Side-chain swaps in a minibinder against PhnH

The starting design is a 63-residue minibinder with two helices, modelled against the phosphonate C-P lyase system protein PhnH from Pseudomonadota.

Target sequence: MRDDTLSGGFANPSVDAAHAFRAALSALSRPGHMETLAGAHAPAPVSPAAAALLLTLCDAETPIYLAPSHDTPAIRDWIAFHTGAPITPPETAHFALGRWPDLPGLEDFPTGTADYPDRSTTIIVELDRLTAEGARLTGPGIETEAHLSLPAIAPFRANRALFPLGLDFYFTCGASLAGLPRSTNVEDA

Starting binder: MRRSRNHFIERMNPEEAKEFIKELLDAVKEFLEVMKKYGQDETLKQKAKKFFKILLDRVKEKI

This is the structural model for those sequences.
């Protein structure tokens, strides 16, 4: 039986998972909108928001790719214990986690199909700073425009050009969370 | 694993249950709003359904 200390991902699992689900969905459906996801504990350098996303959205049927920034024995054990998700290369990932410079080129991840757009990877990008400033966002879920401190512009513009295929993103920094679905147009501010 | 197996039969105290129901209702409300608002955007809707199924499975695990 595992140590109860290792089982402490969420402080109040049922409540925290329901809250995290709402926040995760809201972030993805309202690009540029900031959500707060605190209360999850995972080994460094996994942020609280990234931890909450994994606890809420991952299970044994959702393989996870870990970029070198996050691929440690402690994080692998934490993921196995709390989610049961297998670790995978990018080509079979349902989720990816890492810092932007350590993630592989986006073309390495599945972008879904027209009939099964949910088969694309959801990439969780951990950032040092996440604010509602910078890159200009337009598209579904945005009334006029929104802004987000994206780590780059060109890859996200290229991702939108694949629509209805493409990757969906979460950006995390500490307890802060924002989303960027494949349908969002991205331009320089 | 909070949930997941050995100690997961423990019942919530009344205040925990109240908060859980509130958060669950907010999550359901958000899901329904996405389904209504993004009726023609199958990409977001299908991701939302996948995420919602995982939430429902976790709720069933706690019962």
């Amino acid at each position: 039986m595992r140590d109860d200390t290792l089982s402490g991902g969420f402080a109040n699992p049922s409540v925290d998972a329901a809250h995290a689900f709402r926040a995760a969905l809201s972030a993805l459906s309202r690009p540029g909108h900031m959500e707060t996801l605190a209360g999850a504990h995972a080994p460094a350098p996994v942020s609280p928001a990234a931890a909450a996303l994994l606890l809420t959205l991952c299970d044994a049927e959702t393989p996870i790719y870990l970029a070198p920034s996050h691929d440690t024995p402690a994080i692998r054990d934490w993921i196995a214990f709390h989610t049961g998700a297998p670790i995978t290369p990018p080509e079979t990932a349902h989720f990816a986690l890492g810092r932007w410079p350590d993630l592989p080129g986006l073309e390495d991840f599945p972008t879904g199909t027209a009939d099964y757009p949910d088969r694309s990877t959801t990439i969780i990008v951990e950032l040092d700073r996440l604010t509602a400033e910078g890159a200009r966002l337009t598209g579904p879920g945005i009334e006029t425009e929104a802004h987000l401190s994206l780590p780059a512009i060109a890859p996200f513009r290229a991702n939108r050009a694949l629509f209805p295929l493409g990757l969906d993103f979460y950006f995390t920094c500490g307890a802060s969370l924002a989303g960027l679905p494949r349908s969002t147009n991205v331009e320089d501010a | 694993m909070r949930r997941s197996r050995n100690h997961f039969i423990e019942r919530m105290n009344p205040e925990e249950a109240k908060e859980f129901i509130k958060e669950l209702l907010d999550a359901v409300k958000e899901f329904l709003e996405v389904m209504k608002k993004y009726g023609q955007d199958e990409t977001l809707k299908q991701k939302a359904k996948k995420f919602f199924k995982i939430l429902l499975d976790r709720v069933k695990e706690k019962i």

The binder's first helix lies along target Phe21, Leu25 and Ser29. Its second helix covers target Phe21, Leu57 and Phe95 and sets a lysine against target Asp168. Every structure and binding outcome here is computed, not measured.

Round 1. The Ala27Ser/Phe31Lys mutant, changed in the first helix, should bind far more avidly than the starting design. Ser27 keeps the alanine's contact with target Phe21 and adds a hydrogen bond to Arg22. Lys31 gives up the ring's contact with target Phe21, stays on Leu25 and hydrogen-bonds to Ser26, despite the like charge of Arg22 nearby. The pose shifts, bringing binder Asn6 and His7 onto the target. Polar groups may suit this helix face, but neither swap can be credited alone. The pair becomes the baseline.

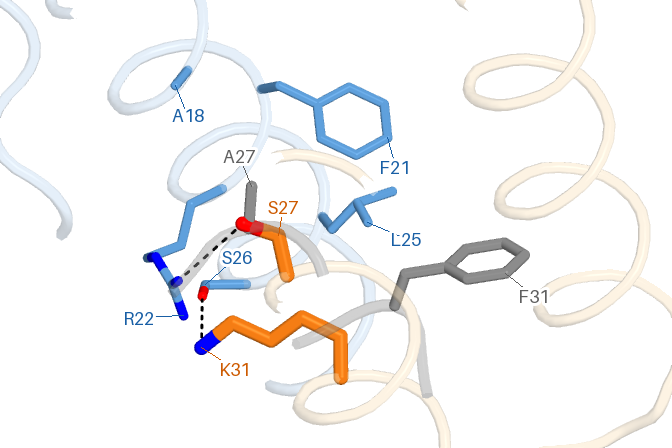
Ala27Ser/Phe31Lys beside target Phe21, Arg22, Leu25 and Ser26, with old side chains gray, new ones orange and target residues blue. In every panel, a dashed line is a polar contact in that particular model; the text counts only contacts that most of the models share.

Round 2. With Lys47Arg, in the second helix, predicted binding comes out about equal to the baseline. Arginine keeps the salt bridge to target Asp168, still near the positive Arg182, but drops the hydrogen bond to Thr122. Either cation appears to serve, and the baseline stays.

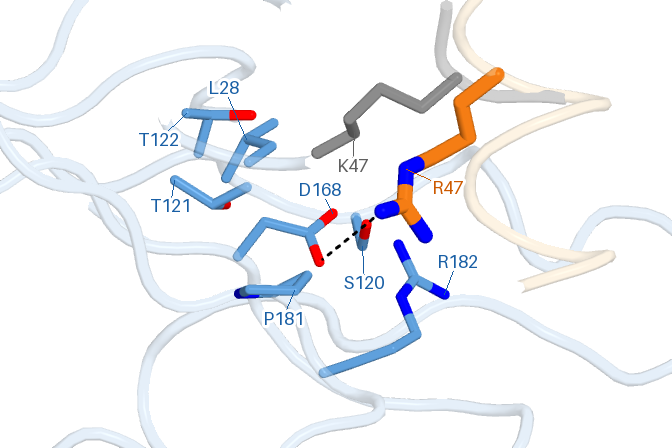
Lys47Arg with target Thr122, Asp168 and Arg182.

Round 3. The Lys31Glu/Gly39Asp variant is predicted to bind about as tightly as the baseline. Glu31 still rests on target Leu25 and Ser26, removes the like-charge pairing with Arg22 and hydrogen-bonds to Ser29 instead of Ser26. Loop position 39 only grazes target Pro140 either way. The charge at 31 seems to matter little, and neither swap is kept.

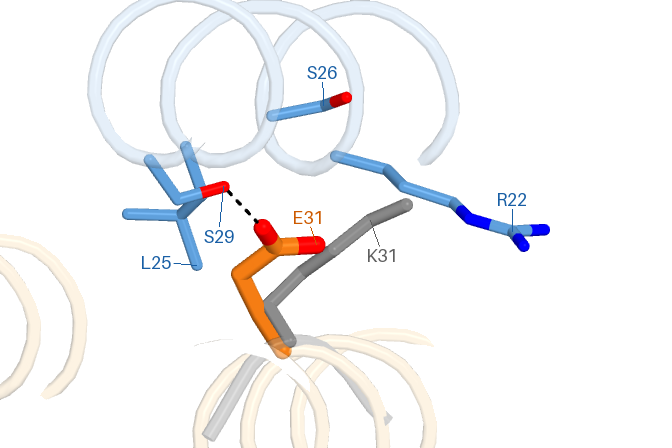
Lys31Glu with target Arg22, Leu25, Ser26 and Ser29.

Round 4. The Phe20Val mutant should bind far less avidly than the baseline. In the first helix, Phe20 spans target Ser14, Ala17 and Ala18, whereas valine reaches only Ser14. Binder His7 and Arg58 also lose polar links. Such small target side chains probably leave a surface that takes a large ring to cover. Phe20 stays.

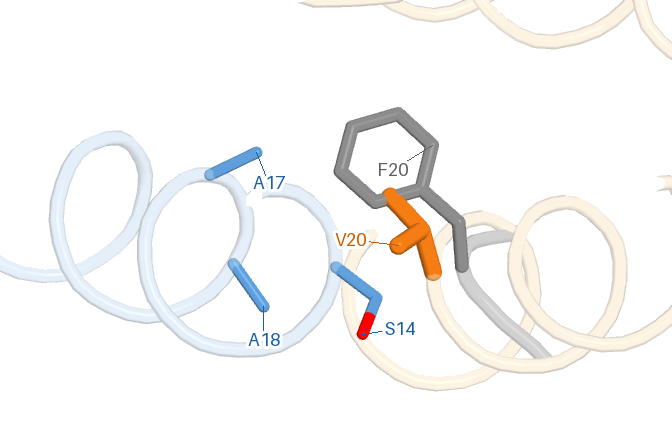
Phe20Val against target Ser14, Ala17 and Ala18.

Round 5. With Phe8His/Gln40Val, both in loops, computed binding comes out much weaker than the baseline's, and no reliable pose emerges. Phe8 normally nestles among target Phe10, Pro13, Ala17, Leu55 and Thr56, while Gln40 hydrogen-bonds to the target backbone at Ser29 and Pro140. Histidine is more polar than that pocket probably favors, and valine's side chain cannot hydrogen-bond. Either could be responsible, and both are dropped.

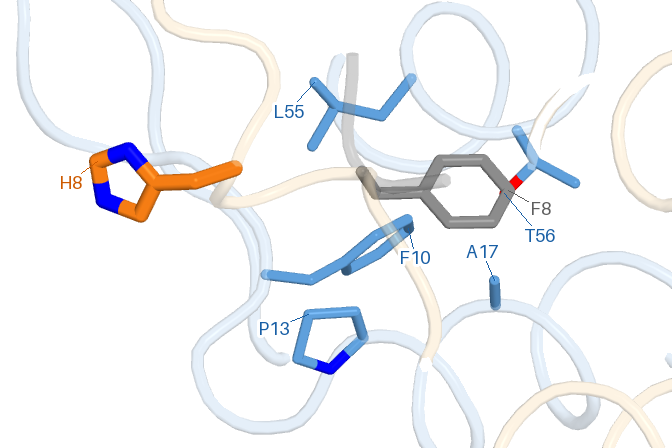
Phe8His, laid onto the earlier pose, among target Phe10, Pro13, Ala17, Leu55 and Thr56.

Round 6. The Tyr38Leu/Lys47Tyr variant is predicted to bind far less tightly than the baseline. At the end of the first helix, Leu38 touches target Gly141 and Glu143 but lacks the tyrosine's contact with Arg30 and its backbone hydrogen bond to Gly141. Tyr47 meets target Leu28 and Pro181 and hydrogen-bonds to Asp168, but cannot form the salt bridge. Both losses are plausible causes, and the baseline stands.

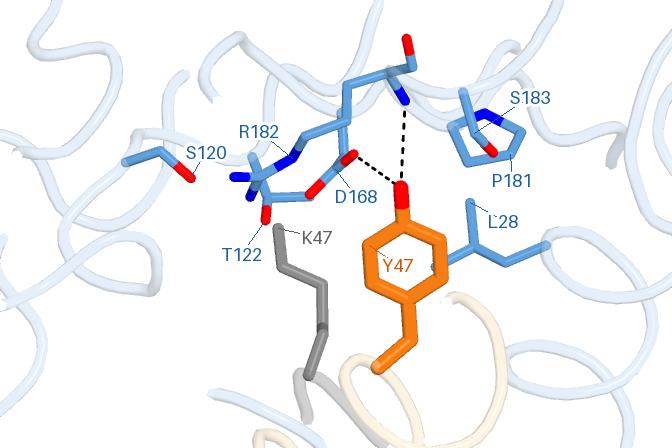
Lys47Tyr with target Leu28, Asp168 and Pro181.

Round 7. The Thr43Lys mutant should bind far less avidly than the baseline, and the model cannot place it with confidence. Early in the second helix, Thr43 fits against target Phe163, Pro164 and Arg182. A long cation probably crowds this spot and repels the arginine. Thr43 is retained.

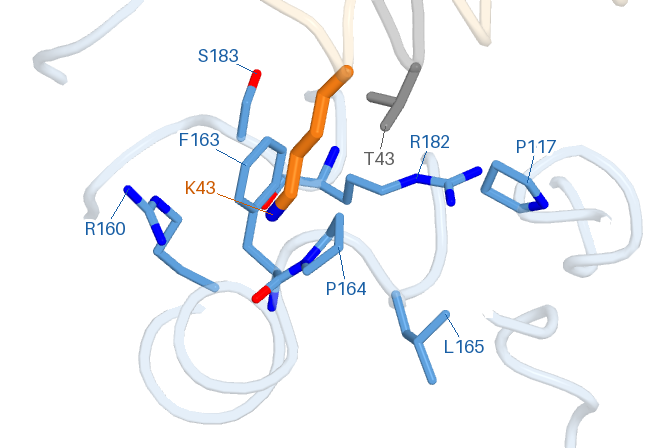
Thr43Lys, laid onto the earlier pose, near target Phe163, Pro164 and Arg182.

Round 8. With Phe20Val/Lys47Asn, predicted binding falls far below the baseline, with no dependable pose. Neutral asparagine cannot replace the lysine's salt bridge to target Asp168. However, Phe20Val is already very costly alone, so this round says little about position 47. Neither is kept.

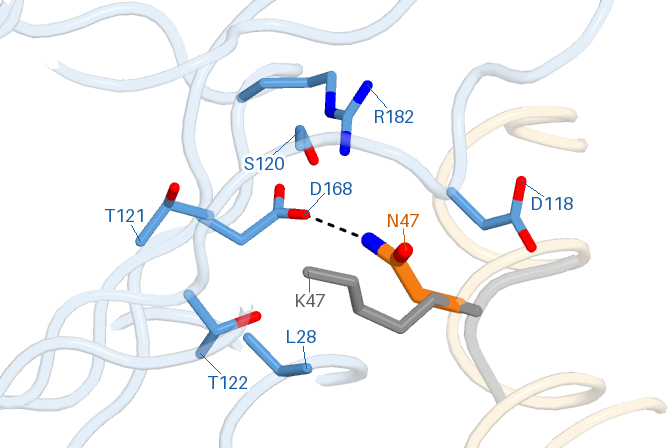
Lys47Asn with target Thr122, Asp168 and Arg182.

Round 9. The Arg11Gln/Ala48Asp variant is expected to bind far less tightly than the baseline, and its placement is uncertain. Loop residue Arg11 normally hydrogen-bonds to the backbone of target Phe10 and rests on Pro13, while Ala48, in the second helix, just brushes target Leu25. Glutamine may lack the reach, or aspartate may put a charge against a nonpolar surface. Both are discarded.

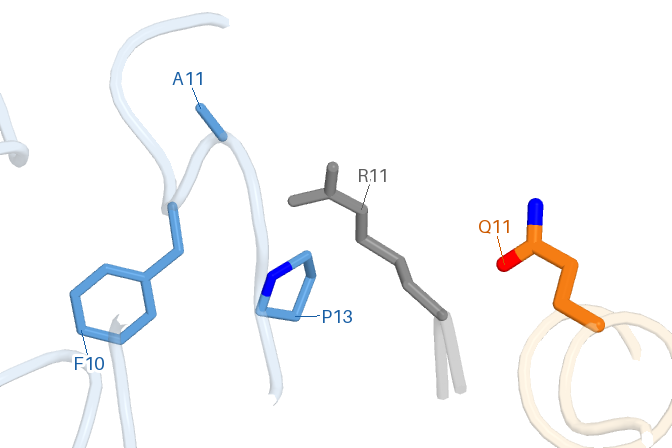
Arg11Gln, laid onto the earlier pose, beside target Phe10 and Pro13.

Round 10. The Tyr38Asp/Phe51Val mutant should bind far less avidly than the baseline. Asp38 gains a salt bridge to target Arg30 but loses the backbone hydrogen bond to Gly141. In the second helix, Val51 keeps target Leu57 and touches Phe21 in place of Phe95. The new charge pair apparently cannot make up for removing two rings, whose separate costs are unknown. The baseline holds.

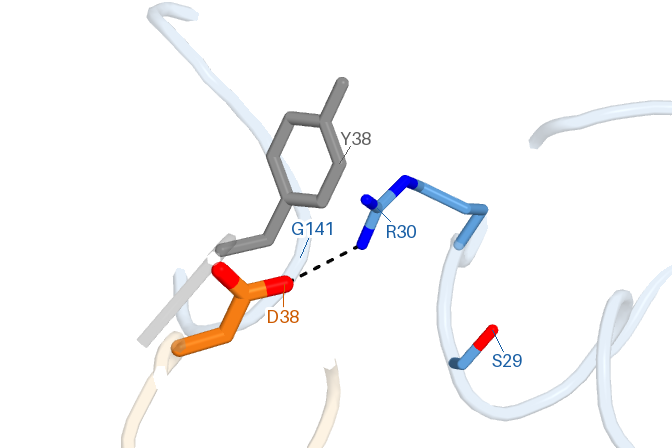
Tyr38Asp with target Ser29, Arg30 and Gly141.

Round 11. With Phe20His, computed binding comes out much weaker than the baseline's. Histidine leaves target Ser14, Ala17 and Ala18 for Val15, and the pose shifts, costing binder Asn6 and His7 contacts gained in round 1. Taken with the valine result, this suggests position 20 needs both size and nonpolar character. Phe20 stays.

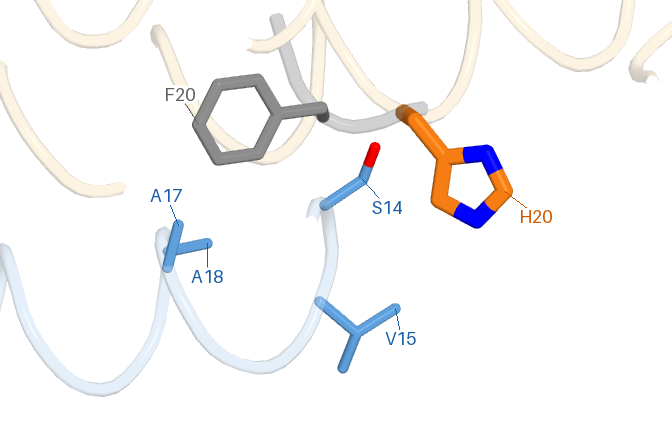
Phe20His near target Ser14, Val15, Ala17 and Ala18.

Round 12. The Lys47Arg/Lys50Ser variant is predicted to bind more tightly than the baseline. Arg47 keeps the links to target Asp168 and Thr122 and adds hydrogen bonds to the side chain and backbone of Ser120. One helical turn along, Ser50 only skims target Asp118, where the lysine made close contact and a backbone hydrogen bond. Since Lys47Arg alone changes little, the gain likely comes from Ser50 or the pairing, perhaps because a shorter neighbor lets arginine settle. Both enter the baseline.

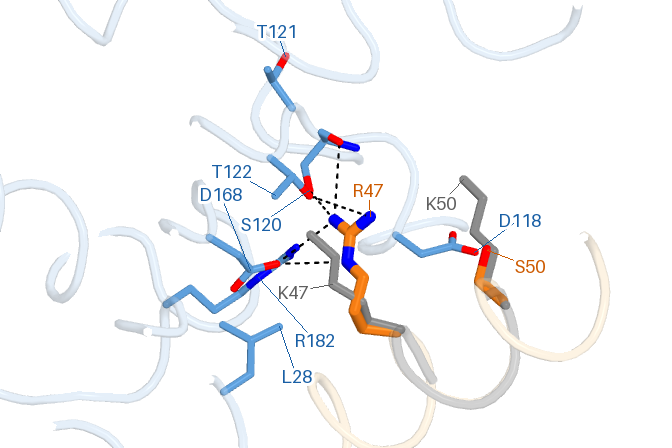
Lys47Arg/Lys50Ser with target Asp118, Ser120, Thr122 and Asp168.

Round 13. The Leu44Val mutant should bind more avidly than the baseline. Near the start of the second helix, valine keeps target Leu28 and exchanges Ser29 for Pro181. Binder Gln40 gains hydrogen bonds to the target backbone at Leu28 and Ser29, though binder Lys31 and Asp41 each lose one. The shorter side chain may let the adjoining loop sit closer. Val44 is carried forward.

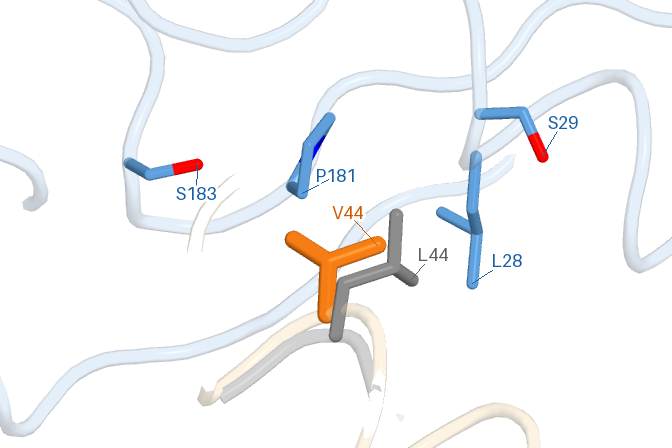
Leu44Val with target Leu28, Ser29 and Pro181.

Round 14. With Arg2Val/Ser27Arg, predicted binding comes out much weaker than the baseline's, without a trustworthy pose. Arg2, in the N-terminal loop, hardly reaches target Ala60, whereas Ser27 sits against target Phe21 and hydrogen-bonds to Arg22. A bulky cation at 27 is the likelier cause, though it is not tested alone. Neither is adopted.

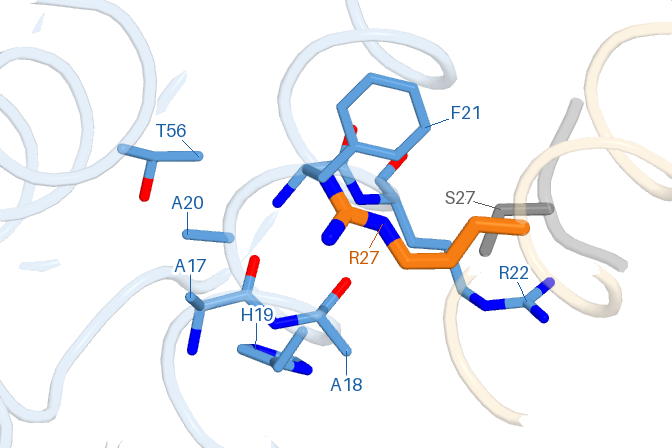
Ser27Arg, laid onto the earlier pose, by target Phe21 and Arg22.

Round 15. The Gln46Ala/Ile54Lys variant, changed in the second helix, is predicted to bind about as tightly as the baseline. Ala46 loses a marginal contact with target Pro117. Lys54 forms salt bridges to target Asp59 and Glu61, where isoleucine had no steady partner, while binder Ser50 loses a hydrogen bond to target Asp118. The bridges bring no net gain, possibly because water competes for them. The baseline is unchanged.

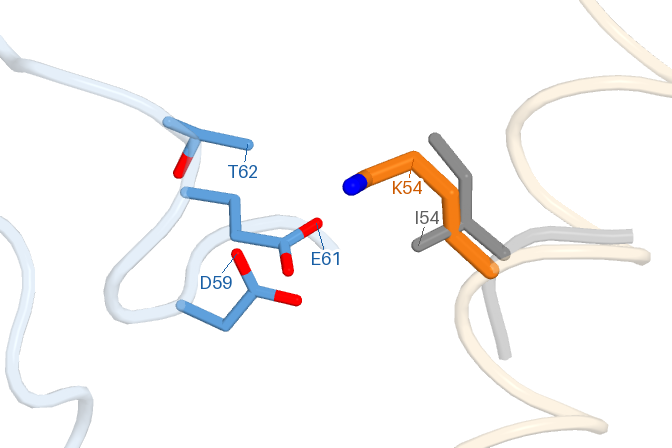
Ile54Lys with target Asp59 and Glu61.

The best design is the round 13 baseline, carrying Ala27Ser/Phe31Lys/Leu44Val/Lys47Arg/Lys50Ser. Its interface is modelled with confidence, and it is predicted to bind far better than the start.

Final binder: MRRSRNHFIERMNPEEAKEFIKELLDSVKEKLEVMKKYGQDETVKQRAKSFFKILLDRVKEKI

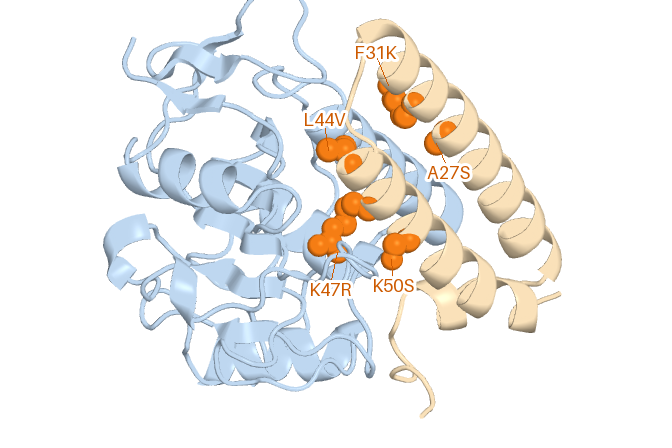
The final complex, with the target pale blue, the binder pale orange and side chains that differ from the start as orange spheres.

For this target, the predictions favor a large nonpolar ring at binder position 20, over target Ser14, Ala17 and Ala18, and compact residues at 43 and 44, threonine and valine. They favor Ser27 beside target Arg22, with a long polar side chain at 31, and a cation at 47 facing target Asp168, best as arginine paired with Ser50. Binder Phe8, Arg11, Tyr38, Gln40, Ala48 and Phe51 also look worth keeping, although each is changed only alongside another swap.

The predictions disfavor a smaller or more polar residue at 20, lysine at 43 and probably arginine at 27, the last two lying beside target arginines. Extra salt bridges, as modelled at 38 and 54, do not guarantee better predicted binding.